Side-chain changes in a minibinder against a cohesin domain-containing protein

The site on this cohesin domain-containing protein from a Candidatus Kaiserbacteria bacterium posed a mixed chemical problem. Its strands presented leucine, isoleucine and tyrosine side chains for a binder to cover, while nearby loops carried polar and charged groups that would be costly to bury without partners. All structures and outcomes described here were computed, and no affinity measurement supports them.

Target sequence: MNTHKLKLAALLFAFYALWTPQSSEAYFTTDQQAYKLTDTTALFTITYRFGLEKRDVYMPIGALRDSADADALILTYQLLSDNKPIDNSITNGLVLTKDTNVTIINNTYHVPAGSSATFTLYVLTTLTDTAATNDDLSVLVTQLPFVMKTDELTIDAHLNPSELQYYHTPAITF

Starting binder, 68 residues: DEVKEILKEIIEELLDFIENRDPEFFQAGLVASFMAMLFDISDDEDDEVTKELSKLYNYFLKMLDEEE

The binder met the site through its first two helices and the loop between them. Each variant was made from, and compared with, the best design up to that point, called the template.

1. L14F changed binder Leu14, which lay in helix 1 against target Leu96. Given this change, the model expected diminished binding, and the template was kept. The variant could not be placed reliably on the target, so its contacts were unknown. A rigid aromatic ring may have fitted poorly in the space that leucine filled.

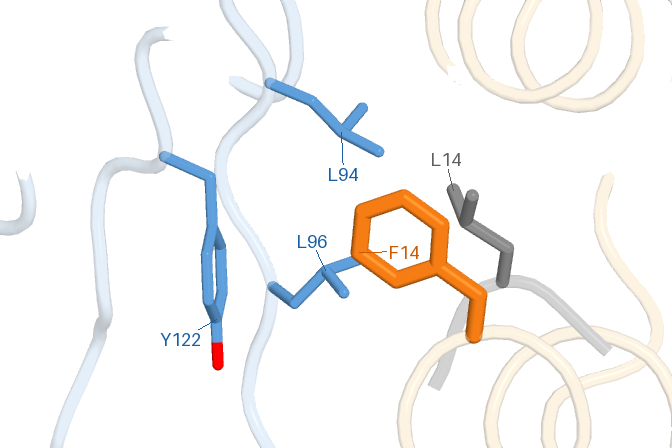
L14F with target Leu94, Leu96 and Tyr122; in all close-ups the old side chain is gray, the new one orange and target residues blue. The close-ups each come from a single predicted structure, whose polar contacts are dashed; only those that persist from model to model count as bonds in the text.

2. R21Q replaced binder Arg21 in helix 1, which hydrogen-bonded to the backbone of target Thr97, Asp99 and Val102 and rested on Ile104. As far as predicted binding went, the change was neutral, and it was not adopted. Gln21 still touched target Ile104, but the backbone bonds disappeared, as did a bond from binder Glu24 to target Asn107. The arginine's bonds may have gained little over those the target loop could make with water.

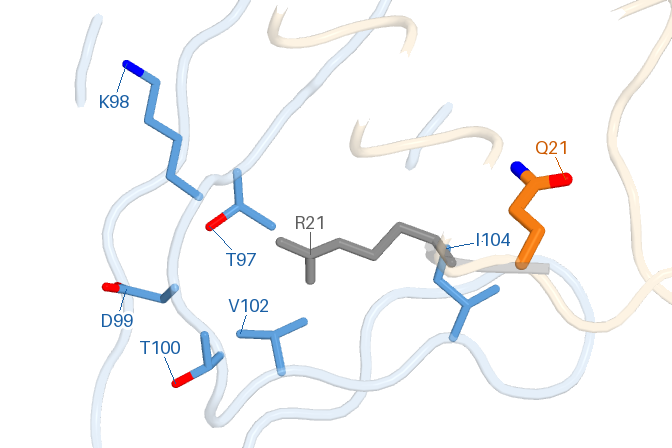
R21Q with target Thr97, Lys98, Asp99, Thr100, Val102 and Ile104.

3. V3F+F34L altered both helices. Binder Val3 had touched target Leu37, while binder Phe34 had covered target Asn92, Gly93, Leu94, Tyr122 and Leu124. The binding outlook was likely negative, and the template stood. No dependable bound arrangement emerged. Removing a broadly packed ring or adding bulk near the binder's N terminus could each have been responsible.

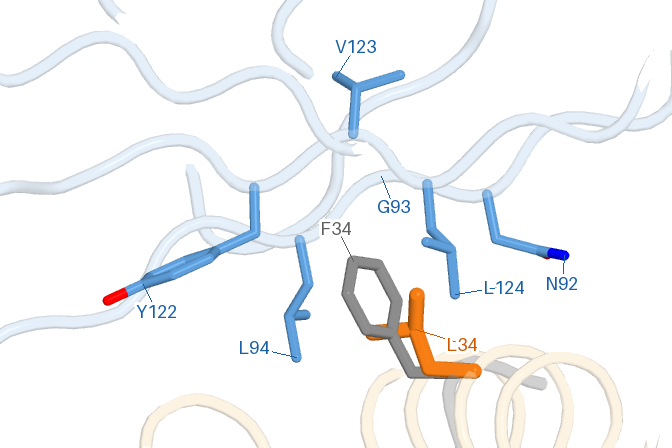
F34L with target Asn92, Gly93, Leu94, Tyr122, Val123 and Leu124.

4. R21D put an acid in place of binder Arg21, the partner of the target's loop backbone and Ile104. When it was introduced into the template, predicted binding weakened, and it was discarded. Asp21 touched only target Ile104, and binder Phe34 lost contact with target Gly93. Since glutamine had shed the same backbone bonds without penalty, the likelier cause was a negative charge near the target's carbonyl oxygens and Asp99.

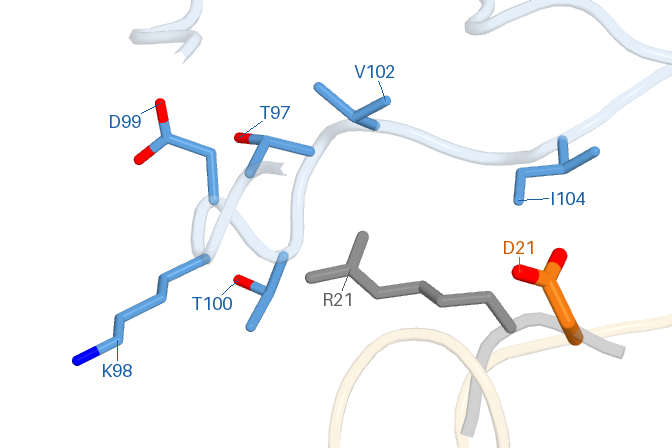
R21D with target Thr97, Lys98, Asp99, Thr100, Val102 and Ile104.

5. E2D shortened binder Glu2, which only grazed target Tyr35 from the start of helix 1. Given this change, the model expected essentially unaltered binding, so Glu2 stayed. Asp2 made no persistent contact with the target. Exchanging one acid for another at the rim probably put little at stake.

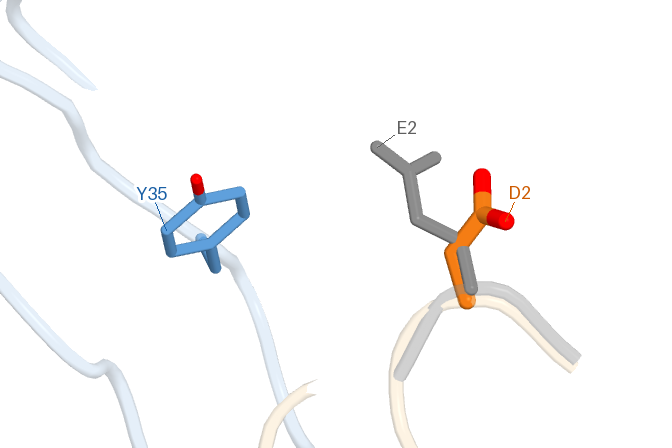
E2D with target Tyr35.

6. I6A+E13D shortened two side chains in helix 1. Binder Ile6 had leaned on target Tyr35; binder Glu13 had lain against target Leu96, Lys98 and Tyr122, hydrogen-bonding to the tyrosine. For predicted binding the pair was beneficial, and it became the template. Both new residues kept these contacts, and Asp13 added a salt bridge to target Lys98. Binder Leu7 now reached target Leu37, and binder Arg21 bonded to the target's Lys98 backbone, while binder Val3 and Ile10 left target Leu37 and Leu43, respectively. The helix may have settled differently, but this variant could not apportion credit between the changes.

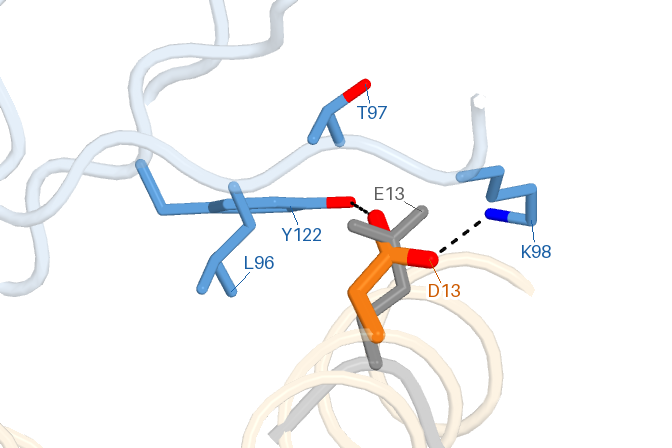
E13D with target Leu96, Thr97, Lys98 and Tyr122.

7. L14F+D16K combined changes at binder Leu14, which sat on target Leu96, and binder Asp16, which brushed target Thr97 and Lys98. The binding outlook was likely strongly negative, and neither change was kept. The model found no trustworthy placement for the variant. L14F had already been unfavorable alone, and a lysine near target Lys98 might have added repulsion, although D16K was not tested separately.

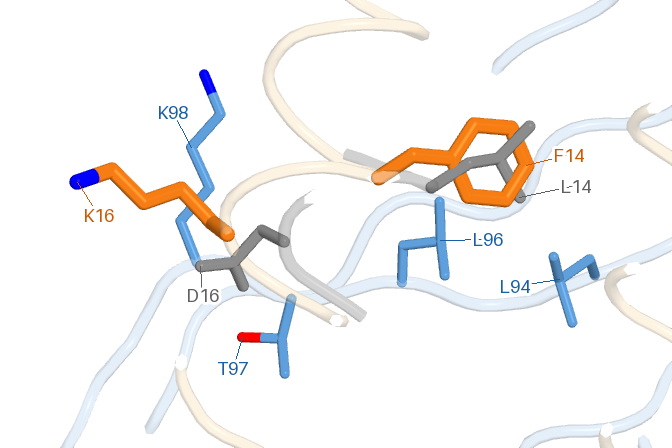
L14F+D16K with target Leu94, Leu96, Thr97 and Lys98.

8. I10L exchanged binder Ile10, which in this template touched target Tyr122, for its isomer. With the change introduced, predicted binding improved, and the variant became the template. Leu10 contacted both Leu43 and Tyr122 of the target. Binder Val3 gained target Tyr35, while binder Arg21 lost its bond to the target's Lys98 backbone. Leucine branches farther from the main chain and favors helices more than isoleucine does, so better reach and a steadier helix were both plausible reasons.

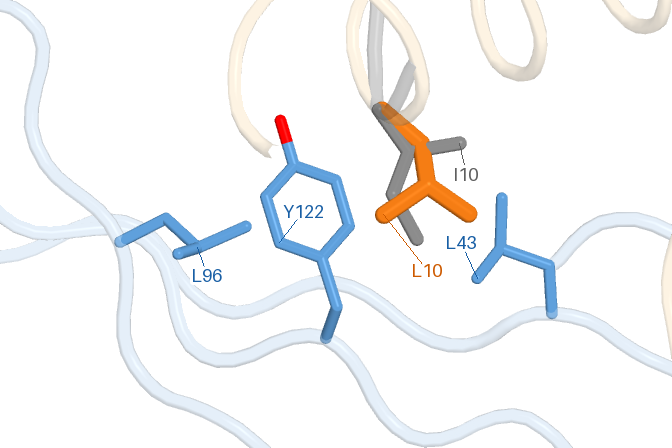
I10L with target Leu43, Leu96 and Tyr122.

9. L7M replaced binder Leu7, the helix 1 neighbor of target Leu37. Given methionine here, the model expected about the same binding, and leucine was retained. Met7 kept the contact, binder Val3 also reached target Leu37, and binder Arg21 regained the target's Lys98 backbone. These additions brought no evident advantage, and either nonpolar side chain seemed adequate.

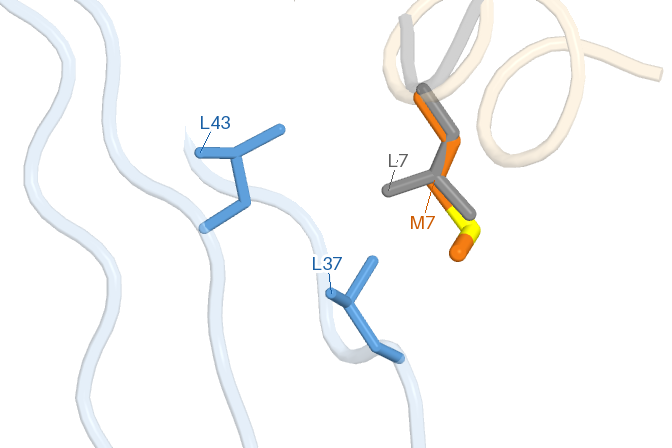
L7M with target Leu37 and Leu43.

10. Q27N shortened binder Gln27, a loop residue hydrogen-bonded to target Asn107. As far as modelled binding went, the change was beneficial, and it was carried forward. Asn27 preserved the bond, and binder Phe26 came to rest on target Asn107. Binder Arg21 gained contact with target Thr97 and a bond to the Lys98 backbone. The shorter amide may have drawn the loops together, with less flexibility to surrender on binding.

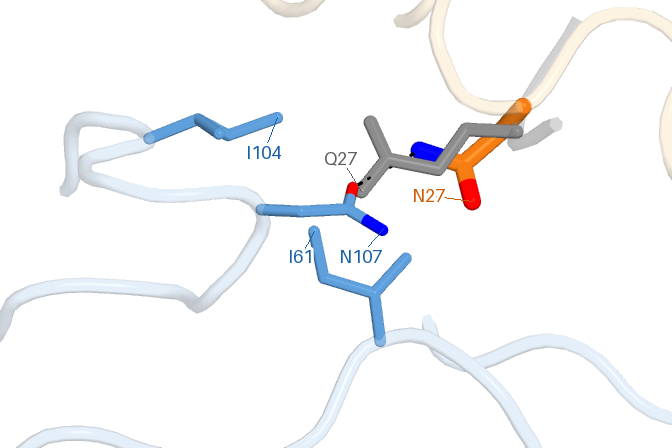
Q27N with target Ile61, Ile104 and Asn107.

11. L14F+N20Y placed aromatic rings at binder Leu14, which touched target Leu96, and binder Asn20, which had no lasting target contact. The binding outlook was likely much poorer, and the template was retained. Phe14 touched target Leu94 as well as Leu96, binder Leu10 reached target Leu124, and Tyr20 did not engage the target. Added nonpolar contact therefore did not ensure a better prediction, and either change could have carried the cost.

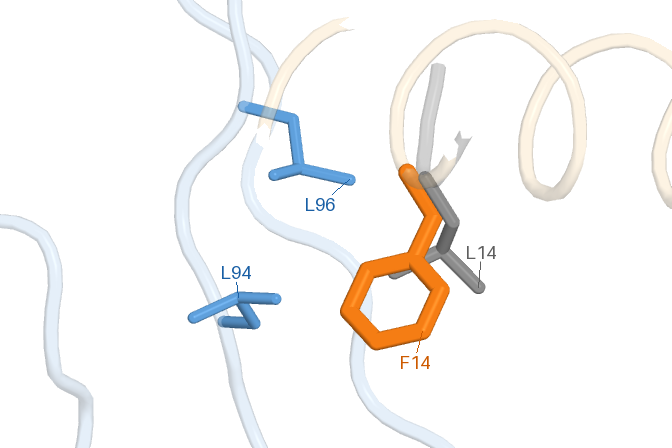
L14F with target Leu94 and Leu96.

12. N20Y alone changed binder Asn20, late in helix 1 and clear of the target. When it was introduced, predicted binding weakened greatly, and it was dropped. Tyr20 again found no steady partner. Binder Asp16 gained target Lys98, but binder Val3 lost target Tyr35, and binder Arg21 lost its packing on target Thr97 and its bond to the Lys98 backbone. These shifts did not explain so large a penalty; a disturbance of the binder's own helix end was one possibility.

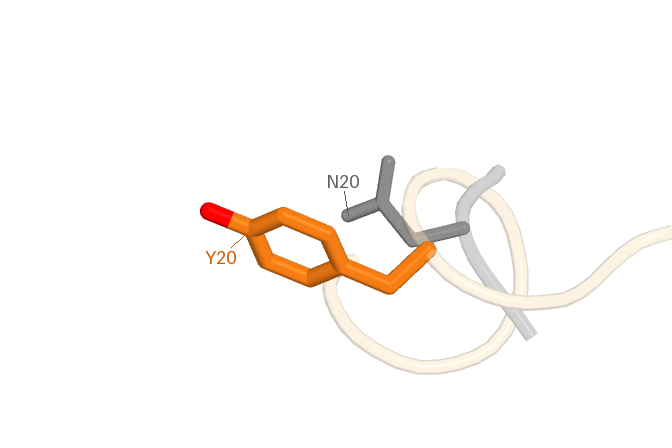
N20Y, with no target residue near enough to be drawn.

13. L14F alone was applied to the current template, where binder Leu14 still met target Leu96. Given this change, the model expected greatly diminished binding, so leucine stayed. Phe14 lay on target Leu94 instead. Binder Val3 gained target Leu37, but binder Phe26 and Asn27 both lost target Asn107, and binder Phe34 lost target Asn92. The ring seemed to unseat distant parts of the interface, consistent with the poor showing of every variant that contained it.

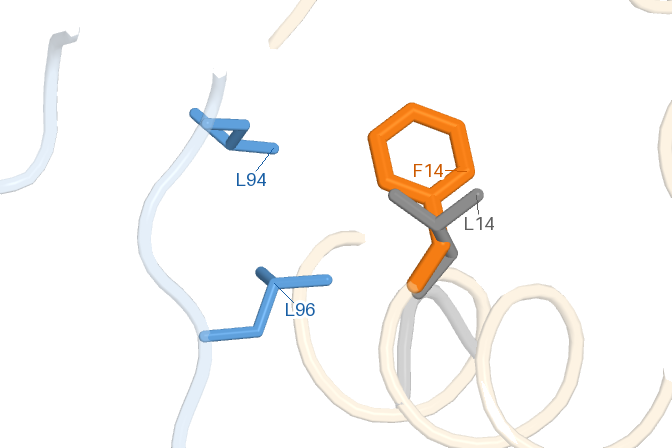
L14F with target Leu94 and Leu96.

14. F26V reduced binder Phe26, the loop residue resting on target Asn107. In terms of predicted binding, the change was neutral, and it was not taken up. Val26 maintained the contact, suggesting that this polar edge of the site did not require an aromatic ring.

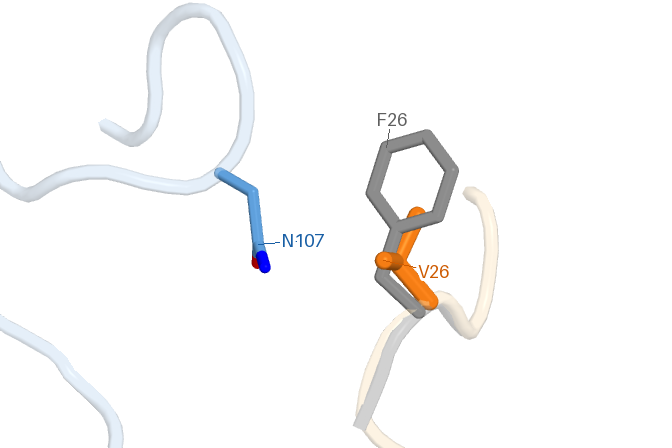
F26V with target Asn107.

15. D13E restored the original residue at binder Asp13, which touched target Leu96, Lys98 and Tyr122, forming a salt bridge to the lysine and a hydrogen bond to the tyrosine. The binding outlook was likely neutral, and Asp13 remained. Glu13 kept everything except the salt bridge, which thus appeared dispensable. This hinted that I6A had mattered in variant 6, although the template had changed since then.

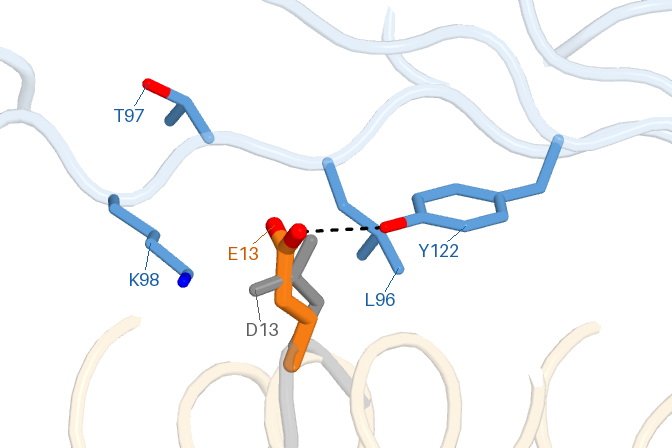
D13E with target Leu96, Thr97, Lys98 and Tyr122.

The best design overall was variant 10, carrying I6A+I10L+E13D+Q27N. It was predicted to bind far better than the starting design, and its interface was modelled with confidence.

Final binder: DEVKEALKELIEDLLDFIENRDPEFFNAGLVASFMAMLFDISDDEDDEVTKELSKLYNYFLKMLDEEE

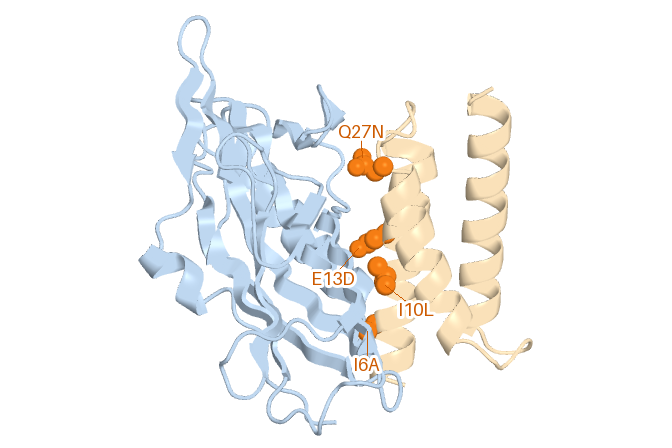
The final complex, with the target pale blue, the binder pale orange and side chains that differ from the start as orange spheres.

The predictions favored close-fitting nonpolar coverage of the target's strands. On helix 1, this meant binder Leu10 against target Leu43 and Tyr122, binder Leu14 against target Leu96, and leucine or methionine at position 7 against target Leu37. Alanine sufficed at binder position 6 beside target Tyr35. Binder Phe17, never varied, covered target Ile61, Leu96, Ile104 and Tyr109. On helix 2, binder Phe34, flanked by Leu30, Met37 and Leu38, covered the target surface around Leu94 and Leu124, although none of these was tested singly.

At the polar margin, the predictions favored asparagine over glutamine at binder position 27 for bonding to target Asn107. They accepted either acid at position 13 beside target Tyr122 and Lys98, arginine or glutamine at 21, and phenylalanine or valine at 26. They disfavored phenylalanine at binder position 14, aspartate at 21 and tyrosine at 20, even though the last made no steady contact with the target.